Scientist: A lone phenylalanine is the only aromatic residue in this largely helical site, among leucines, methionines and charged side chains. The target is an HTH luxR-type domain-containing protein from Anaeromyxobacter, and the binder is an antibody Fv.

Target: MPQIDIEILTPFAAKFLEGTTLTPAERAEVLRIAQGFACKDSAAAAGVSPETIRARRKRIYRKLDVPGSGELLASLLSMSLKMLAKGERIEPRPVAPAQPAAGAAVAGPPAMAAR

Starting design: VH: EVQLVESGGGLVQPGGSLRLSCAASGFTLTIFYMNWVRQAPGKGLEWVGEIFDTGPKDTTHYAESVKGRFTISRDDSKNSLYLQMNSLKTEDTAVYYCARFPPGYLGGSNSDRNKDPWGQGTTVTVSS VL: DIVMTQTPLSLSVTPGQPASISCKSSQSLVLLGYDLFLNWVLQKPGQSPQRLIYETSNRDSGVPDRFSGSGSGTDFTLKISRVEAEDVGVYYCMQDKGKTTFGQGTKLEIK

The predicted pose of the binder on its target:
Amino acid sequence: MPQIDIEILTPFAAKFLEGTTLTPAERAEVLRIAQGFACKDSAAAAGVSPETIRARRKRIYRKLDVPGSGELLASLLSMSLKMLAKGERIEPRPVAPAQPAAGAAVAGPPAMAAR
Amino acid sequence: EVQLVESGGGLVQPGGSLRLSCAASGFTLTIFYMNWVRQAPGKGLEWVGEIFDTGPKDTTHYAESVKGRFTISRDDSKNSLYLQMNSLKTEDTAVYYCARFPPGYLGGSNSDRNKDPWGQGTTVTVSS
Amino acid sequence: DIVMTQTPLSLSVTPGQPASISCKSSQSLVLLGYDLFLNWVLQKPGQSPQRLIYETSNRDSGVPDRFSGSGSGTDFTLKISRVEAEDVGVYYCMQDKGKTTFGQGTKLEIK
Repeated sequence: MPQIDIEILTPFAAKFLEGTTLTPAERAEVLRIAQGFACKDSAAAAGVSPETIRARRKRIYRKLDVPGSGELLASLLSMSLKMLAKGERIEPRPVAPAQPAAGAAVAGPPAMAAR
Repeated sequence: EVQLVESGGGLVQPGGSLRLSCAASGFTLTIFYMNWVRQAPGKGLEWVGEIFDTGPKDTTHYAESVKGRFTISRDDSKNSLYLQMNSLKTEDTAVYYCARFPPGYLGGSNSDRNKDPWGQGTTVTVSS
Repeated sequence: DIVMTQTPLSLSVTPGQPASISCKSSQSLVLLGYDLFLNWVLQKPGQSPQRLIYETSNRDSGVPDRFSGSGSGTDFTLKISRVEAEDVGVYYCMQDKGKTTFGQGTKLEIK
């Protein structure tokens, strides 16, 4: 895969994610994936553990139906370059901020399972 | 499943008008370049035009052979694409396809977003 | 507009033999070092067109590995390593860097 220039991808990420069920935390993580962040560096930037970022990335891949970050980046790059080639300017539709509950980790079920 | 179904073809005289429809199912139109492609009898494929939602407005592009006569539009509430054809000429006689040309948007090789659906086509005949 | 020129326009191939189709664009299909705008489309007799290859060399889902695409810039090739009866139809190269354009088509027949 060609080396990705992350500056190309950022303006188009909101359009790329339009209509998906990603939470605000997951959308922020897509941007960090596009910027080439490893899980540990993304965890530092987000103020969470690397385990939390790994789980968040797995949810992102499931929601977007991609096997991993390589395919995510290839898709974002392809869309971005096609839009750029056509001279598009993208103004993403406003997305209301989701409360932290929408970004709730899929980490372990709460207390109900102990019963 | 991802599907495109064209309708609205028919016989029309030169100078007349006709509107084609393309109903999409299984995906949302707004994140794709949606296209009309035509094929005259015994000839190859010819791109007619495209539409894309850039947010505040739609961007459209047309082949020079149809510019000024054809207009592509989209109705998101009906998940449908339209081709308005005015000032029709005999050389506009063709099978018209709507198609999604996904440039490898979201998903891997098996993703619905990475499929390339074409409709079955609708026939337009421009003849006196 | 970017003109796409295919050669040959017609192929007659003995089953099991290879086939090769050339596609040349009038302008480079590279943008920012990426060559992502060339596709191959097949129209089998009586059917709608279907994409075979996207982004120069990627096979669509369900496309046999005897199909391969290659090239860059302005020169692209589709190869079929062993032609089968089901491969008959018209093959088009297609670019979507600018306004989408197709090659003239290459009709593949079995002899």

Colleague: Every verdict on binding here comes from a prediction, and the structures too are computed, not measured. Numbering runs sequentially along each chain, without an antibody scheme.

Scientist: The starting sequence is our working design. What does light-chain L36Q, in CDR-L1, do?

Colleague: It is predicted to be deleterious, so leucine stays. The leucine rests against target S78 and has a backbone hydrogen bond to target K82, whereas glutamine holds no lasting contact. Light-chain Y34 picks up target S78 but loses L77, suggesting that the change also unsettles neighbouring packing.

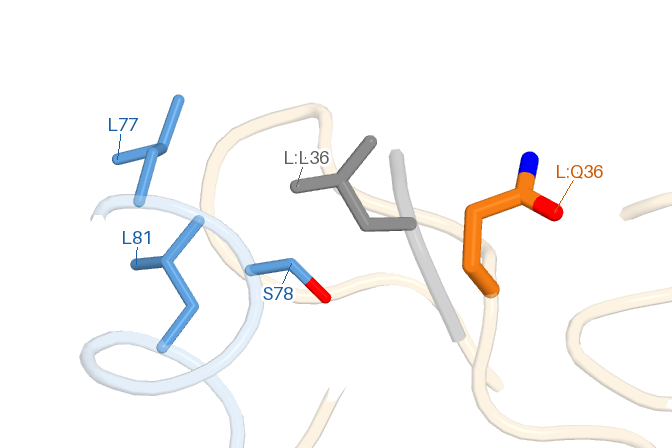
Light-chain L36Q near target L77, S78 and L81, with the old side chain gray, the new one orange and target residues blue. Here and below, any dashes link polar atoms that lie close in one sampled model; the text counts only contacts that most of the models share.

Scientist: What about heavy-chain Y33P, in CDR-H1?

Colleague: That variant is predicted to bind more weakly and is dropped. Tyrosine lies against target K86 and E88 and hydrogen-bonds to E88. Proline, short and without a hydroxyl, reaches only K86. Heavy-chain T59 also loses its hydrogen bond to that glutamate.

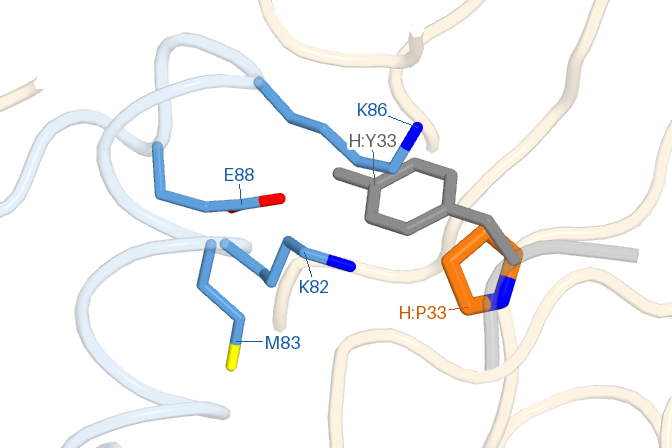
Heavy-chain Y33P with target K82, M83, K86 and E88.

Scientist: And heavy-chain T54D, in CDR-H2?

Colleague: Predicted binding weakens, so threonine remains. It only grazes the target stretch from E88 to E91. Aspartate puts a negative charge near target E88, and repulsion is the likely cost.

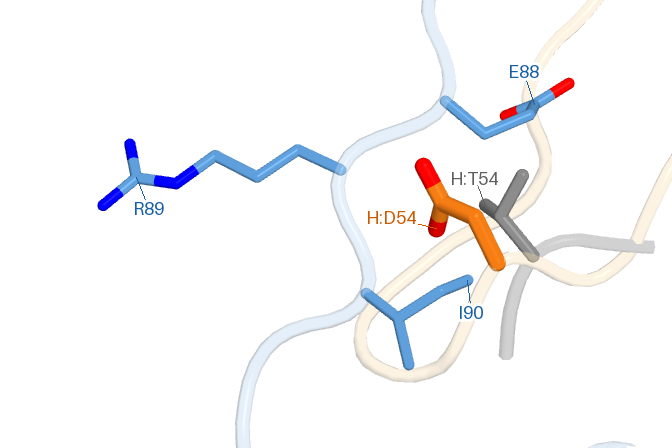
Heavy-chain T54D beside target E88, R89 and I90.

Scientist: How does light-chain F37H, in CDR-L1, fare?

Colleague: It is predicted to be strongly deleterious and is set aside. Phenylalanine covers target L81, K82 and A85. Histidine retains only K82, and the binder shifts position. The smaller, more polar ring probably suits this largely nonpolar helix face poorly.

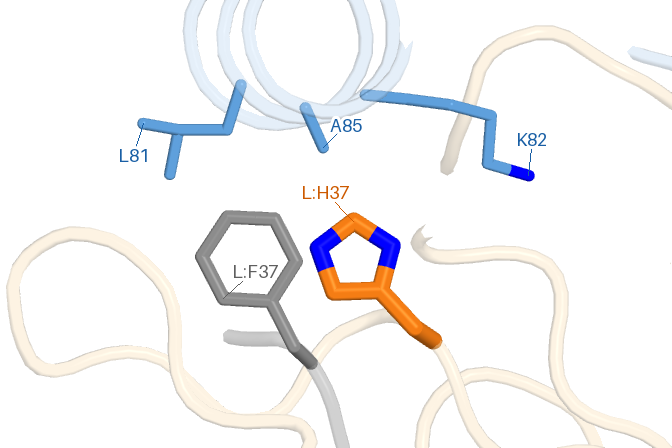
Light-chain F37H with target L81, K82 and A85.

Scientist: What happens with heavy-chain P56R, in CDR-H2?

Colleague: This step is predicted to be neutral, leaving the working design unchanged. Both residues touch target E91, and arginine adds a salt bridge to it, while light-chain D96 loses its packing against target K82. An extra charge pair need not bring a net gain.

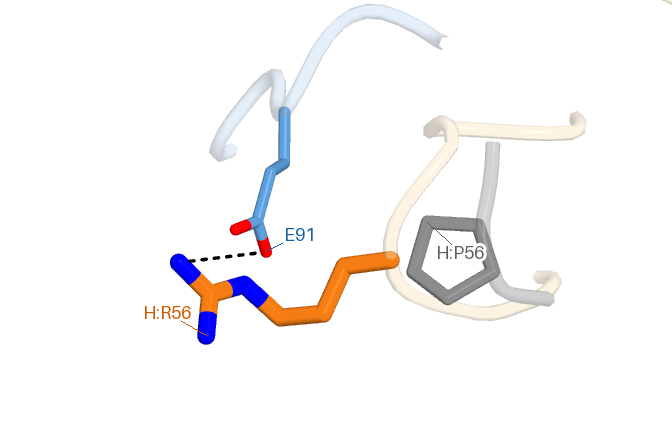
Heavy-chain P56R beside target E91.

Scientist: What does light-chain F37Q give?

Colleague: Weaker predicted binding, so phenylalanine stays. Glutamine keeps none of the ring's contacts with target L81, K82 and A85, and light-chain Y34 lets go of target L77 and L81. Both polar replacements point to a need for a hydrophobic ring, though the contacts don't explain why histidine costs more.

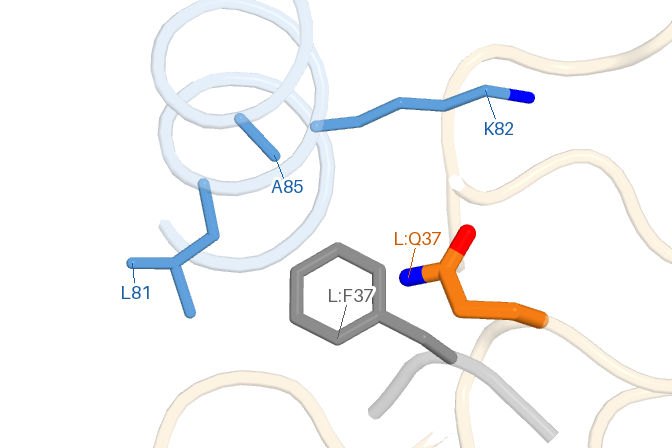
Light-chain F37Q with target L81, K82 and A85.

Scientist: And heavy-chain Y33N?

Colleague: The change is predicted to be deleterious and is not kept. Asparagine merely brushes target K86 and lacks tyrosine's hold on E88. The binder shifts, and heavy-chain F52 leaves target K15 and M83. Hydrogen-bonding ability without tyrosine's reach seems insufficient.

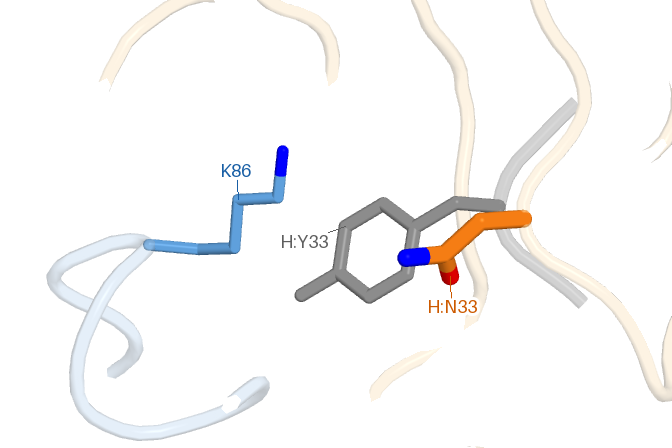
Heavy-chain Y33N near target K86, with the old binder laid onto the new pose.

Scientist: Suppose heavy-chain T30K/P103N comes together with light-chain L31M/K97H.

Colleague: That combination is predicted to bind more tightly and becomes the working design. In light-chain CDR-L1, the flexible methionine keeps leucine's contacts with target L81 and A85 and also reaches L84. In CDR-L3, histidine settles against target A85, which lysine only skims.

In heavy-chain CDR-H3, asparagine makes a backbone hydrogen bond to target K82, where proline has little contact. Heavy-chain K30, in this model, lacks threonine's backbone bond to target K15. Elsewhere, heavy-chain Y33 and F52 gain packing with target M83 and M79 respectively, while light-chain D96 loses its salt bridge to target K82. Broader nonpolar contact may explain the gain, but no single change can take the credit.

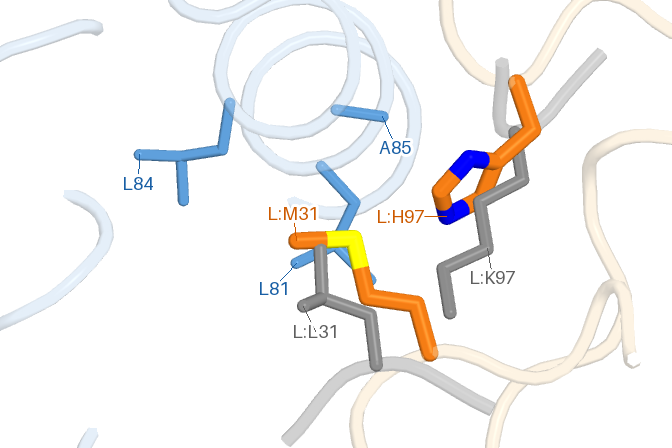
Light-chain L31M/K97H with target L81, L84 and A85.

Scientist: On that background, what about heavy-chain P102L/N103R/L106I with light-chain F37Y?

Colleague: It is predicted to bind far more weakly and is discarded. In the working design, heavy-chain P102 touches target K82 and K86, heavy-chain N103 bonds to K82, and heavy-chain L106 meets target L64 and that lone phenylalanine, F16. Light-chain F37 covers the helix around target K82. The variant cannot be placed reliably, so its contacts and the culprit are unknown.

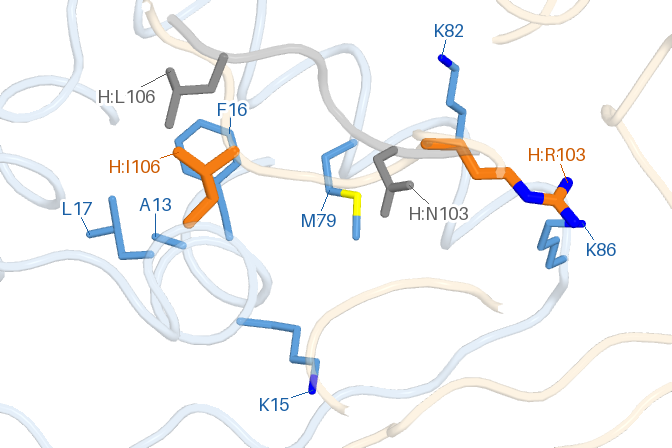
Heavy-chain N103R/L106I laid onto the earlier design's pose, near target residues including F16, M79, K82 and K86.

Scientist: How about heavy-chain I31N/Y33N/L106W with light-chain L32Y?

Colleague: The set is predicted to be strongly deleterious, and the working design stands. It replaces heavy-chain residues that contact target E18, the surface from M79 to E88, and F16 and L64, plus a light-chain leucine grazing target L81. No dependable binding arrangement emerges. Heavy-chain Y33N is a suspect, being unfavorable alone, but the others may contribute.

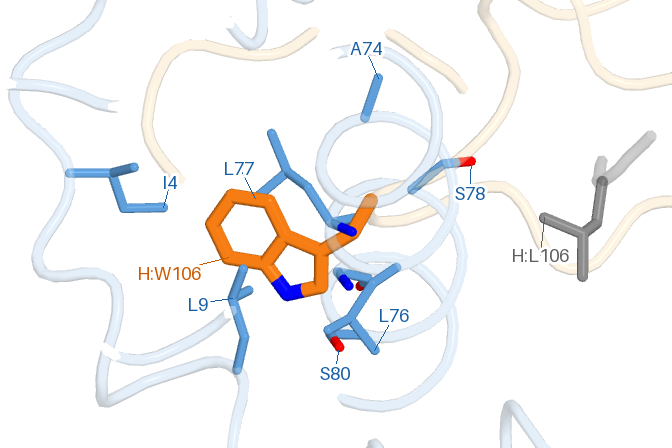
Heavy-chain L106W laid onto the earlier design's pose, with target residues including L77, S78 and L81.

Scientist: What does light-chain G98W do in CDR-L3?

Colleague: Predicted binding falls sharply, so glycine stays. Tryptophan trades glycine's backbone hydrogen bond to target K86 for packing against that lysine. Meanwhile, heavy-chain F52 loses target M79 and M83, and heavy-chain Y33 loses packing with target E88. The added bulk may disturb the fit across both chains.

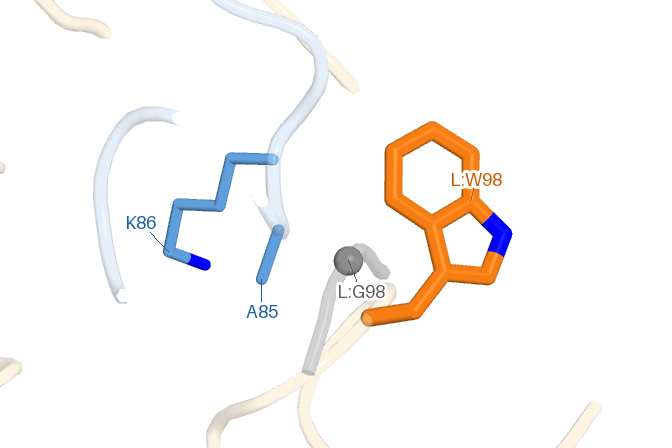
Light-chain G98W beside target A85 and K86.

Scientist: And heavy-chain D53S, in CDR-H2?

Colleague: It is predicted to be beneficial and joins the working design. Aspartate forms a salt bridge with target K15 but also sits near the negative target E18. Serine gives up the bridge and keeps the backbone hydrogen bond to K15, while heavy-chain F52 gains contact with target E88. Relief from repulsion plausibly outweighs the lost attraction.

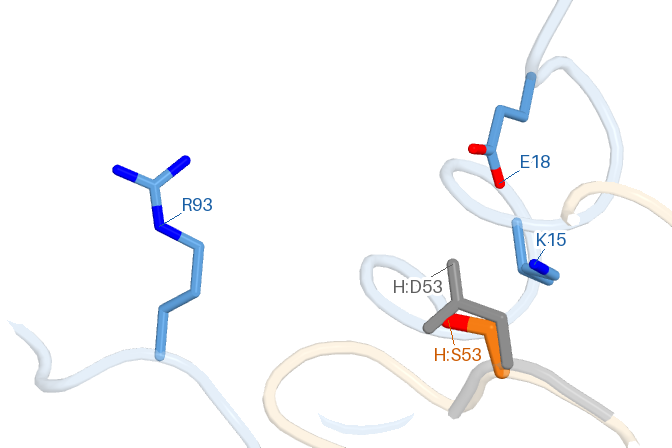
Heavy-chain D53S with target K15, E18 and R93.

Scientist: What comes of heavy-chain Y33H?

Colleague: This variant is predicted to bind much more weakly, so tyrosine is retained. By now tyrosine spans target M79, M83, K86 and E88, hydrogen-bonding to E88. Histidine touches only K86, and heavy-chain F52 loses target K15 and M79. Like proline and asparagine, histidine apparently cannot match a large ring tipped with a hydroxyl.

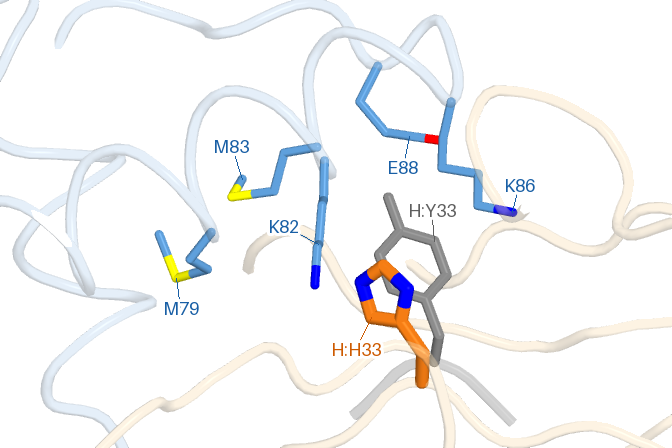
Heavy-chain Y33H with target M79, K82, M83, K86 and E88.

Scientist: What about heavy-chain S53R/L106T/R113K with light-chain H97D?

Colleague: Together they are predicted to be strongly deleterious, and none is kept. Heavy-chain R53 preserves the backbone bond to target K15. Heavy-chain T106 exchanges leucine's packing against target F16 and L64 for hydrogen bonds to S75. Heavy-chain K113 loses arginine's bonds to the backbone of target F16 and E18, and light-chain D97 scarcely reaches target A85. Heavy-chain Y33 also loses target M79 and E88. The lost hold around F16 may matter, but this step cannot separate the causes.

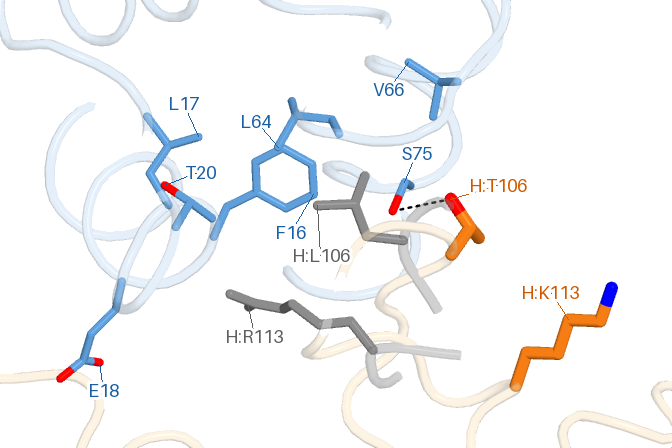
Heavy-chain L106T/R113K with target residues including F16, E18, L64 and S75.

Scientist: Which design comes out best overall?

Colleague: The one with heavy-chain T30K/D53S/P103N and light-chain L31M/K97H. It is predicted to bind more tightly than the start, with a confidently modelled interface in which heavy-chain K30 does make the backbone bond to target K15.

Final design: VH: EVQLVESGGGLVQPGGSLRLSCAASGFTLKIFYMNWVRQAPGKGLEWVGEIFSTGPKDTTHYAESVKGRFTISRDDSKNSLYLQMNSLKTEDTAVYYCARFPNGYLGGSNSDRNKDPWGQGTTVTVSS VL: DIVMTQTPLSLSVTPGQPASISCKSSQSLVMLGYDLFLNWVLQKPGQSPQRLIYETSNRDSGVPDRFSGSGSGTDFTLKISRVEAEDVGVYYCMQDHGKTTFGQGTKLEIK

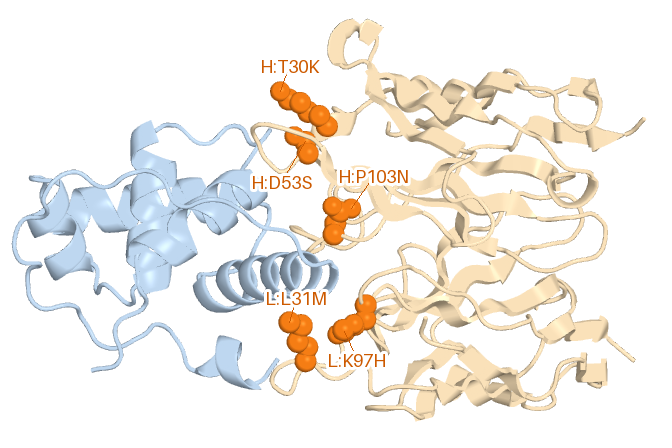
The whole final complex, with the target pale blue, the binder pale orange and side chains that differ from the start as orange spheres.

Scientist: So what does this target want from a binder?

Colleague: The predictions favor large rings against its helix: tyrosine at heavy-chain 33, reaching from target M79 and M83 to E88, supported by heavy-chain F52, and phenylalanine at light-chain 37 over target L81, K82 and A85. They also favor leucine at light-chain 36, glycine at light-chain 98 and a small, uncharged serine at heavy-chain 53.

Support is less direct for light-chain M31 and H97 near target A85, heavy-chain N103 at target K82, and heavy-chain L106 and R113 around target F16, since these positions change only in groups. The predictions argue against shrinking the key rings, adding bulk at light-chain 98 beside target K86, and placing acidic side chains next to target E18 or E88.